# Fitting a helical minibinder to a nitrite reductase subunit

A surface that mixes exposed nonpolar side chains, bare backbone and scattered charges poses a chemical problem: a binder must cover the oily parts while compensating any polar groups it takes away from water. The site studied here, on the small subunit of nitrite reductase (NAD(P)H) from Verrucomicrobiota, was such a surface.

Target sequence: MADFTPVIAVSDLVKGQGRTVEIAGKRIAIFNVDDQIYALEDDCPHRGGPLGPGWVTAEKCTVACPLHGWEFDLKTGAGLTVPARPVRTYPVKVVEGKIEVAV

Starting binder sequence: SNMTIEEIIKELLKRAERFAKNEEEREDNIEMVESLRRPLERGISLKTAIIKLEQLVKEVEDEPHIKRFVEAAIELLKKNA

All structures and all changes in binding were predicted by computation, and none was checked by measurement. Each step mutated the baseline, the best binder so far, and was compared with it.

## Step 1: D28K

Binder D28, in helix 2, formed a salt bridge with target R47 and a hydrogen bond with target H68. Lysine brought a large predicted loss. It only grazed R47, and the bridge from binder E24 to that arginine disappeared, as did a hydrogen bond from binder S35 to target W55. Repulsion between lysine and arginine was the likely cause.

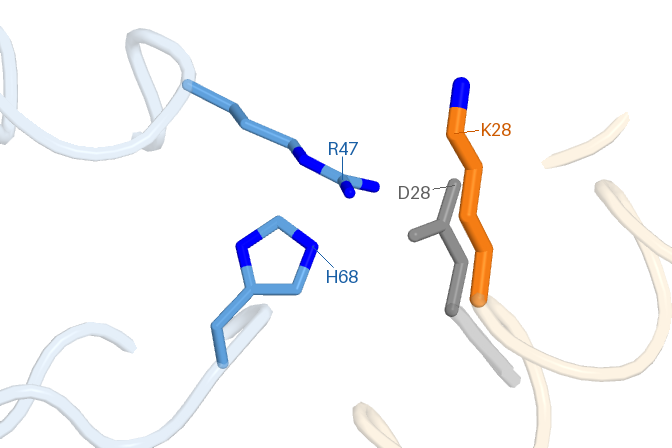
D28K is shown with the old side chain in gray, the new one in orange, and target R47 and H68 in blue. Throughout, dashed lines are the polar contacts of just the one model drawn; the text follows the consensus of the predictions, so the two can differ.

## Step 2: K52L

In helix 3, binder K52 hydrogen-bonded to the backbone of target G18 and G52 and lay against target P53 and W55. With leucine, predicted binding was essentially unchanged, and the baseline stayed. Leucine touched target Q17, P53 and W55, and binder A49 met W55, so added packing may have offset the missing hydrogen bonds.

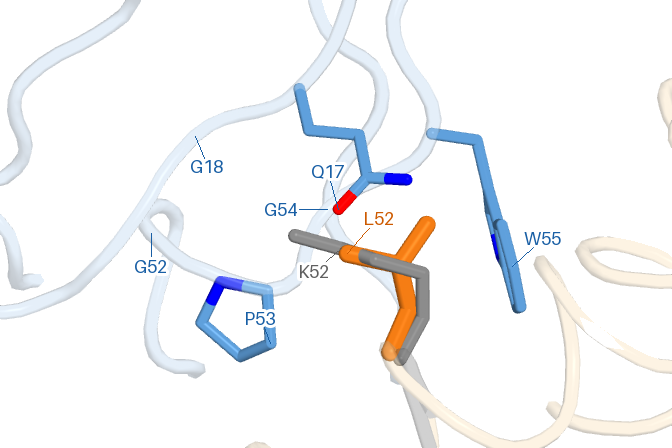
K52L is shown with target Q17, G18, G52, P53 and W55.

## Step 3: E31Q/I44V/K52Y

Binder E31 rested on target H68, while binder I44, in a loop, and K52 both touched target W55. A large predicted loss followed. Glutamine kept the H68 contact, valine made no lasting contact, and tyrosine bonded to the backbone of target G16. Binder S35 lost a hydrogen bond to W55 and its packing against target P66, which may have contributed, but no mutation could be singled out.

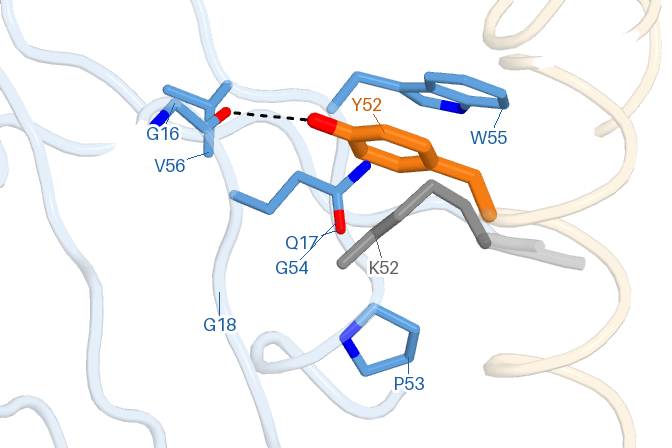
K52Y is shown with target G16, Q17, G54 and W55.

## Step 4: I66Y

Binder I66, in helix 4, leaned against target L67. Tyrosine produced a large predicted loss, although it kept that contact and added a hydrogen bond to target H68. The contacts did not explain the result.

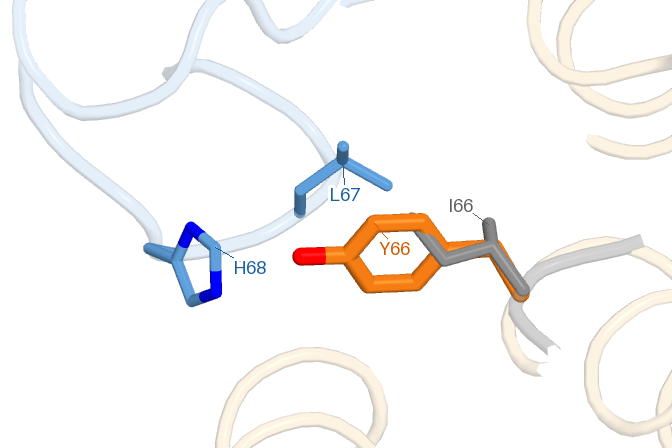
I66Y is shown with target L67 and H68.

## Step 5: E31L/L36Q/E59Q

Binder E31 touched target H68, binder L36 touched target W55, and binder E59 paired with target R27 while lying near the like-charged target D42. The combination gave a large predicted loss. Leucine still met H68, binder Q36 hydrogen-bonded to W55 and the target P66 backbone, and binder Q59 bonded to target T20 and D42. The R27 bridge was gone, however, as were the bonds from binder S35 to W55. The new bonds perhaps failed to repay those they displaced.

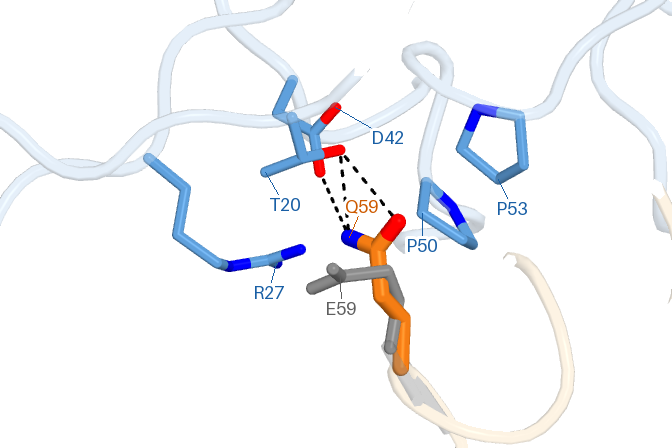
E59Q is shown with target T20, R27, D42, P50 and P53.

## Step 6: I44D

Binder I44 lay against target W55. Aspartate made no appreciable difference to the prediction and was not kept. It had no stable partner, but binder A49 reached W55 and binder R42 bonded to the backbone of target V56, possibly in compensation.

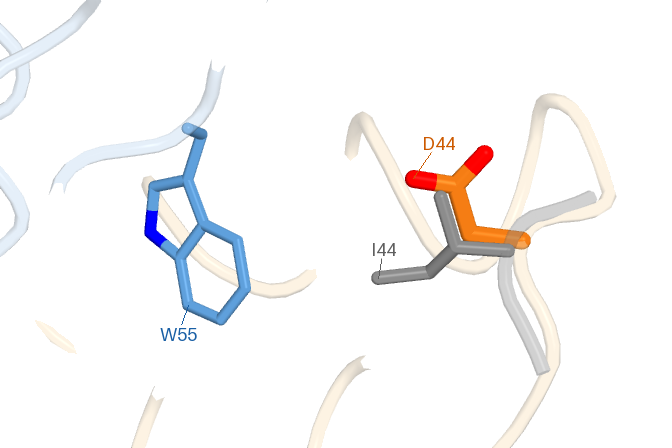
I44D is shown with target W55.

## Step 7: D28I/E31Q/A49V

Binder D28 engaged target R47 and H68, binder E31 also met H68, and binder A49 only brushed target W55. The predicted loss was large, and the binder could not be placed reliably. Removing the aspartate's polar contacts or crowding the tryptophan might have been responsible.

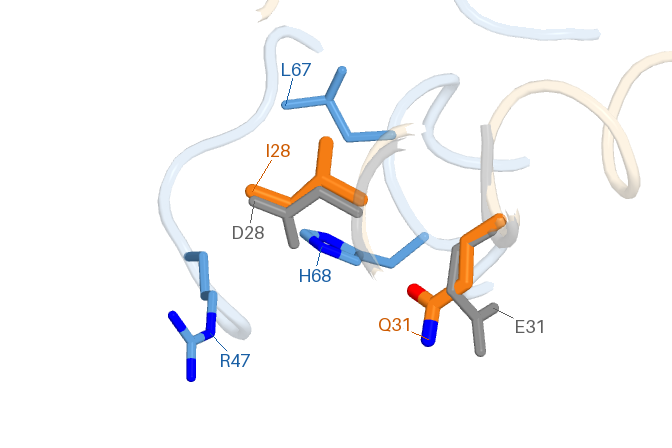
D28I and E31Q are shown with target R47, L67 and H68.

## Step 8: M32W

Binder M32 nestled against target L67, and their backbones were hydrogen-bonded. Tryptophan caused a large predicted loss. It still touched L67 and bonded to the target P66 backbone, but hydrogen bonds from binder D28 to target H68 and from binder S35 to target W55 were lost. The rigid ring probably displaced neighbors that flexible methionine had accommodated.

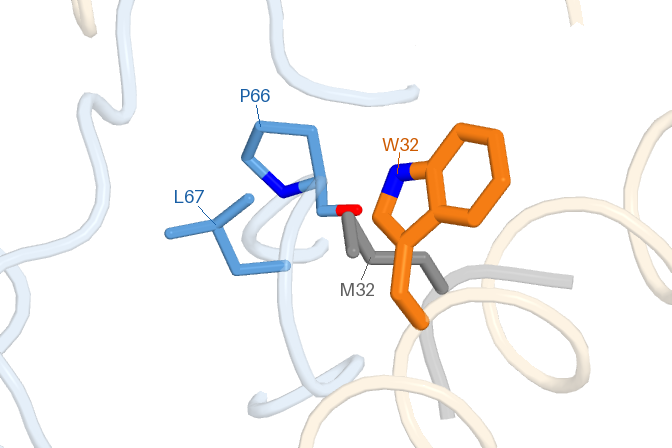
M32W is shown with target P66 and L67.

## Step 9: M32V/A49W/K52S

Binder M32 covered target L67, while binder A49 grazed target W55 and binder K52 pressed against it. This set suffered a large predicted loss, with no trustworthy model of the complex. Shortening contact residues while adding bulk beside W55 may have spoiled the fit.

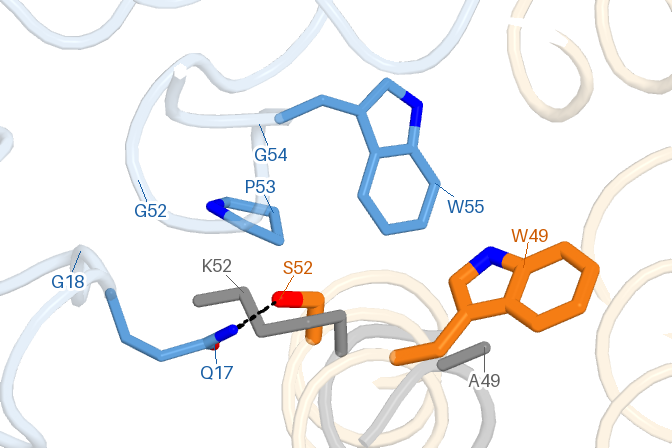
K52S and A49W are shown with target Q17, G18, G52, P53 and W55.

## Step 10: E31D/M32R/S35K

Binder E31 and M32 touched target H68 and L67, respectively, and binder S35 hydrogen-bonded to target W55 and the P66 backbone. The outcome was a large predicted loss. No dependable arrangement emerged, though long cationic side chains seemed ill suited to this largely nonpolar patch.

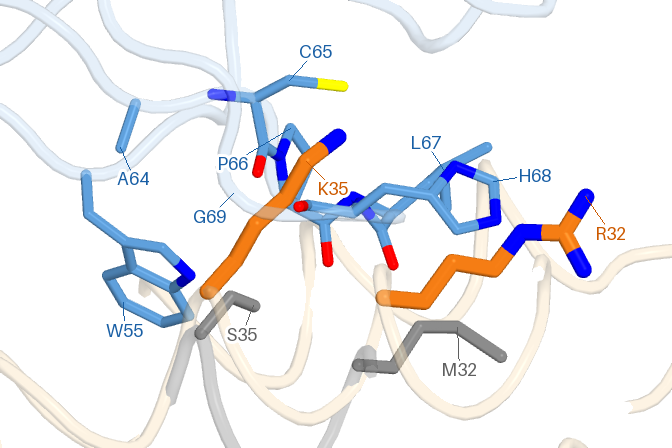
S35K and M32R are overlaid on the baseline pose with target W55, P66, L67 and H68.

## Step 11: E24S/R38K/I44W

Binder E24 formed a salt bridge with target R47, binder R38 skimmed target G69, and binder I44 met target W55. Together the mutations led to a large predicted loss. Tryptophan still contacted W55, but serine scarcely reached R47 and lysine had no steady partner. Losing the bridge and the packing of binder S35 on target P66 may have outweighed new contacts with target Q17 and P53.

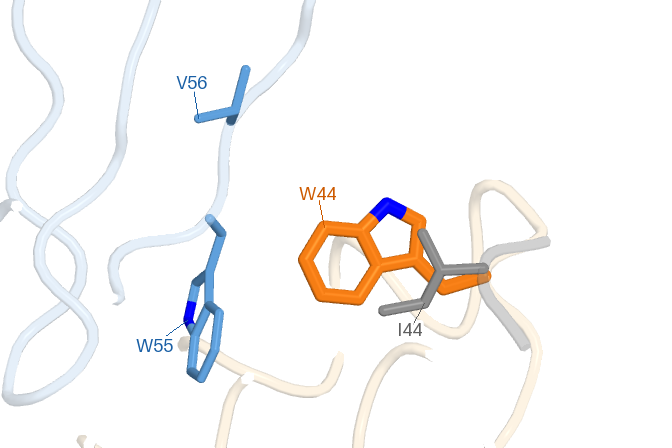
I44W is shown with target W55 and V56.

## Step 12: I44N

Binder I44, which touched target W55, became asparagine. Unlike aspartate, it gave a large predicted loss, despite staying in contact with W55. Binder S35 exchanged its bonds to target W55 and P66 for bonding to the target G69 backbone. Since aspartate had been tolerated, this rearrangement was a likelier cause than polarity itself.

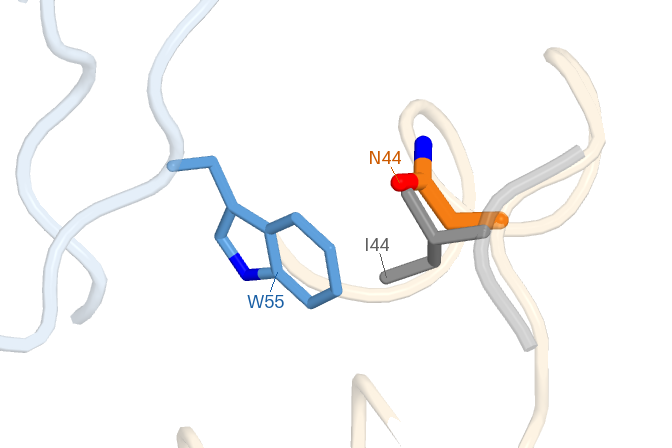
I44N is shown with target W55.

## Step 13: Q55N

Binder Q55 made only glancing contact with target G18 and P53. Shortening it by a methylene group resulted in a large predicted loss. Asparagine still brushed P53, and binder K52 gained a bond to the target G54 backbone but let go of G18 and P53. Binder S35 also lost a bond to target W55, so the effect appeared to be indirect.

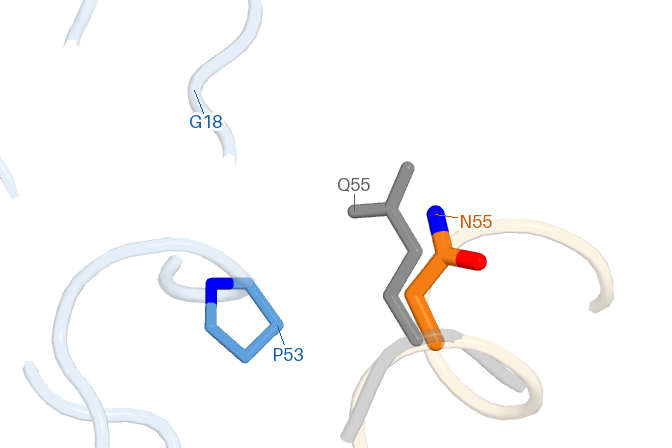
Q55N is shown with target G18 and P53.

## Step 14: D28W/T48Y/L56E

Binder D28 engaged target R47 and H68, binder T48 grazed target Q17, and binder L56 sat among target P50, P53, P66 and L67. A large predicted loss ensued, and the binder's position became uncertain. Burying a carboxylate among prolines and leucine was a plausible cost, though the aromatic mutations may also have mattered.

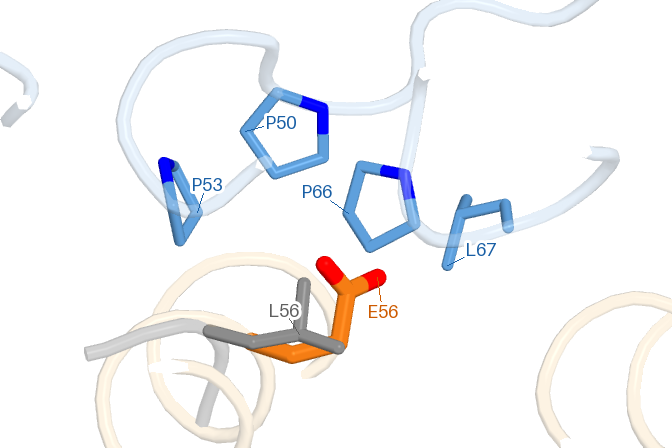
L56E is overlaid on the baseline pose with target P50, P53, P66 and L67.

## Step 15: P39A/K52R/V57A

Binder P39 and K52 both contacted target W55, whereas binder V57 had no lasting target contact. Predicted binding held about level, and the baseline remained. Binder A39 still met W55, A57 made no steady contact, and R52 kept the lysine's partners while adding target Q17. That addition may have balanced the reduced contact of binder S35 with target W55 and P66.

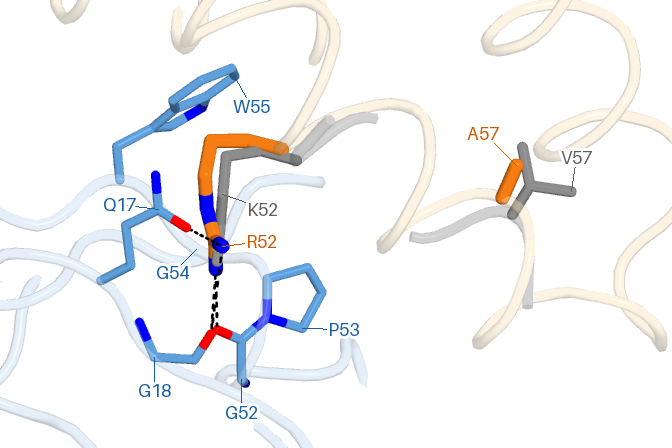
K52R and V57A are shown with target Q17, G18, G52, P53 and W55.

## Step 16: E31T/L56K/E59W

Binder E31 touched target H68, binder L56 occupied the proline-rich patch, and binder E59 paired with target R27. Their replacement gave a large predicted loss and no reliable binding geometry. As in step 14, a charge in the nonpolar patch was suspect, but its effect was not isolated.

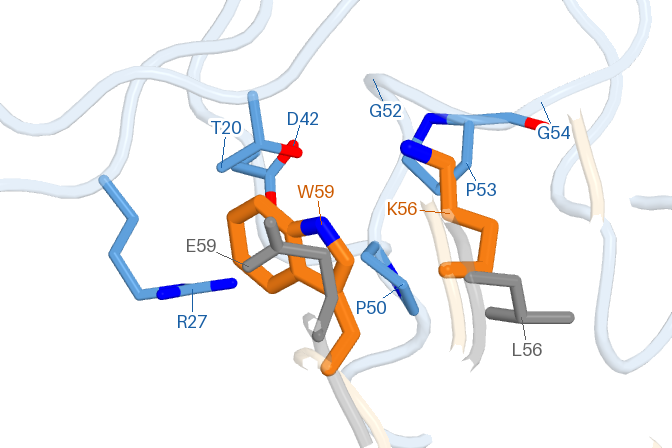
L56K and E59W are overlaid on the baseline pose with target T20, R27, D42, P50 and P53.

## Step 17: D28Q/K52Q/E59M

Binder D28 and E59 formed salt bridges with target R47 and R27, respectively, and binder K52 bonded to the backbone of target G18 and G52. Making all three neutral yielded a predicted gain, and this variant became the baseline.

Binder Q28 hydrogen-bonded to target H68 and the L67 backbone. Binder Q52 bonded to the backbone of target G18, G52, P53 and G54, and binder M59 lay across target T20, R27, P50 and P53. An amide can both donate and accept hydrogen bonds, which probably suited the exposed backbone, while methionine removed a negative charge near target D42. These benefits apparently outweighed the lost salt bridges, including that of binder E24, though the credit belonged to the set as a whole.

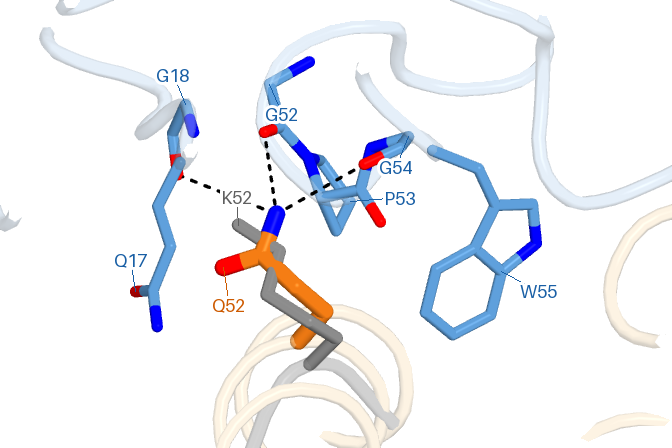
K52Q is shown with target G18, G52, P53, G54 and W55.

## Step 18: P39A

Binder P39, in helix 2, rested on target W55. Alanine brought a predicted gain and was kept. It preserved that contact, while binder R42 gained a salt bridge with target E71, binder I51 reached target Q17, and binder S35 stopped packing against target P66. Removing proline may have let the helix settle differently. The same mutation had accompanied no net change in step 15, so its benefit seemed to depend on, or be masked by, the other mutations present.

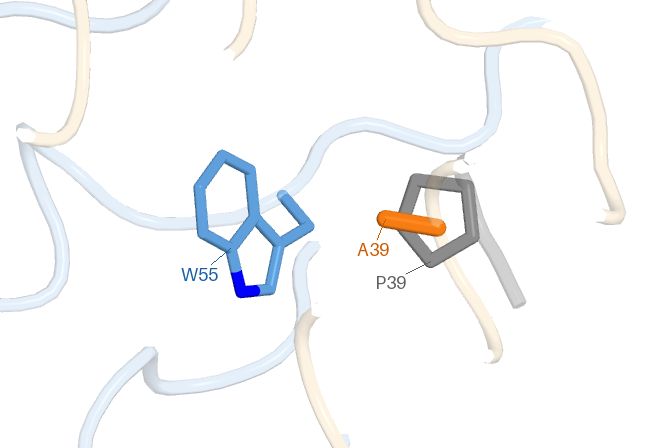
P39A is shown with target W55.

## The design carrying D28Q/P39A/K52Q/E59M

The best design overall combined the mutations of steps 17 and 18, and its interface was predicted with confidence.

Final binder sequence: SNMTIEEIIKELLKRAERFAKNEEEREQNIEMVESLRRALERGISLKTAIIQLEQLVKMVEDEPHIKRFVEAAIELLKKNA

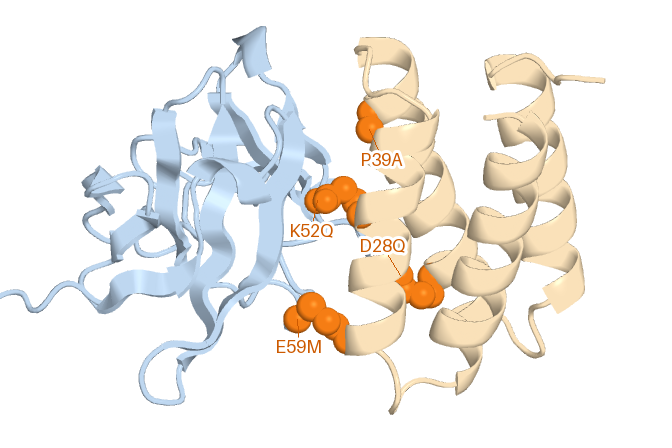
The final complex is shown with the target in pale blue, the binder in pale orange, and the side chains changed by D28Q/P39A/K52Q/E59M as orange spheres.

## What the predictions favored

The favored interface had a nonpolar center. Binder L36, A39, I44, A49 and L53 surrounded target W55, although I44 could give way to aspartate. Binder M32 covered target L67, and binder L56 and M59 lay over the proline-rich patch. Neutral polar side chains supplied the hydrogen bonds, with binder Q28, Q52 and Q55 reaching target backbone and the small binder S35 bonding to W55. Every variant that lost this serine side-chain bond showed a large predicted loss.

The predictions argued against lysine at binder position 28, large aromatic rings at 32 and 66, and asparagine at 44 or 55. Charges at 32, 35 and 56 also looked unfavorable, though they were tried only in combinations. Overall, the predictions favored moderately sized nonpolar side chains on the target's tryptophan, leucine and prolines, with glutamines facing its exposed backbone.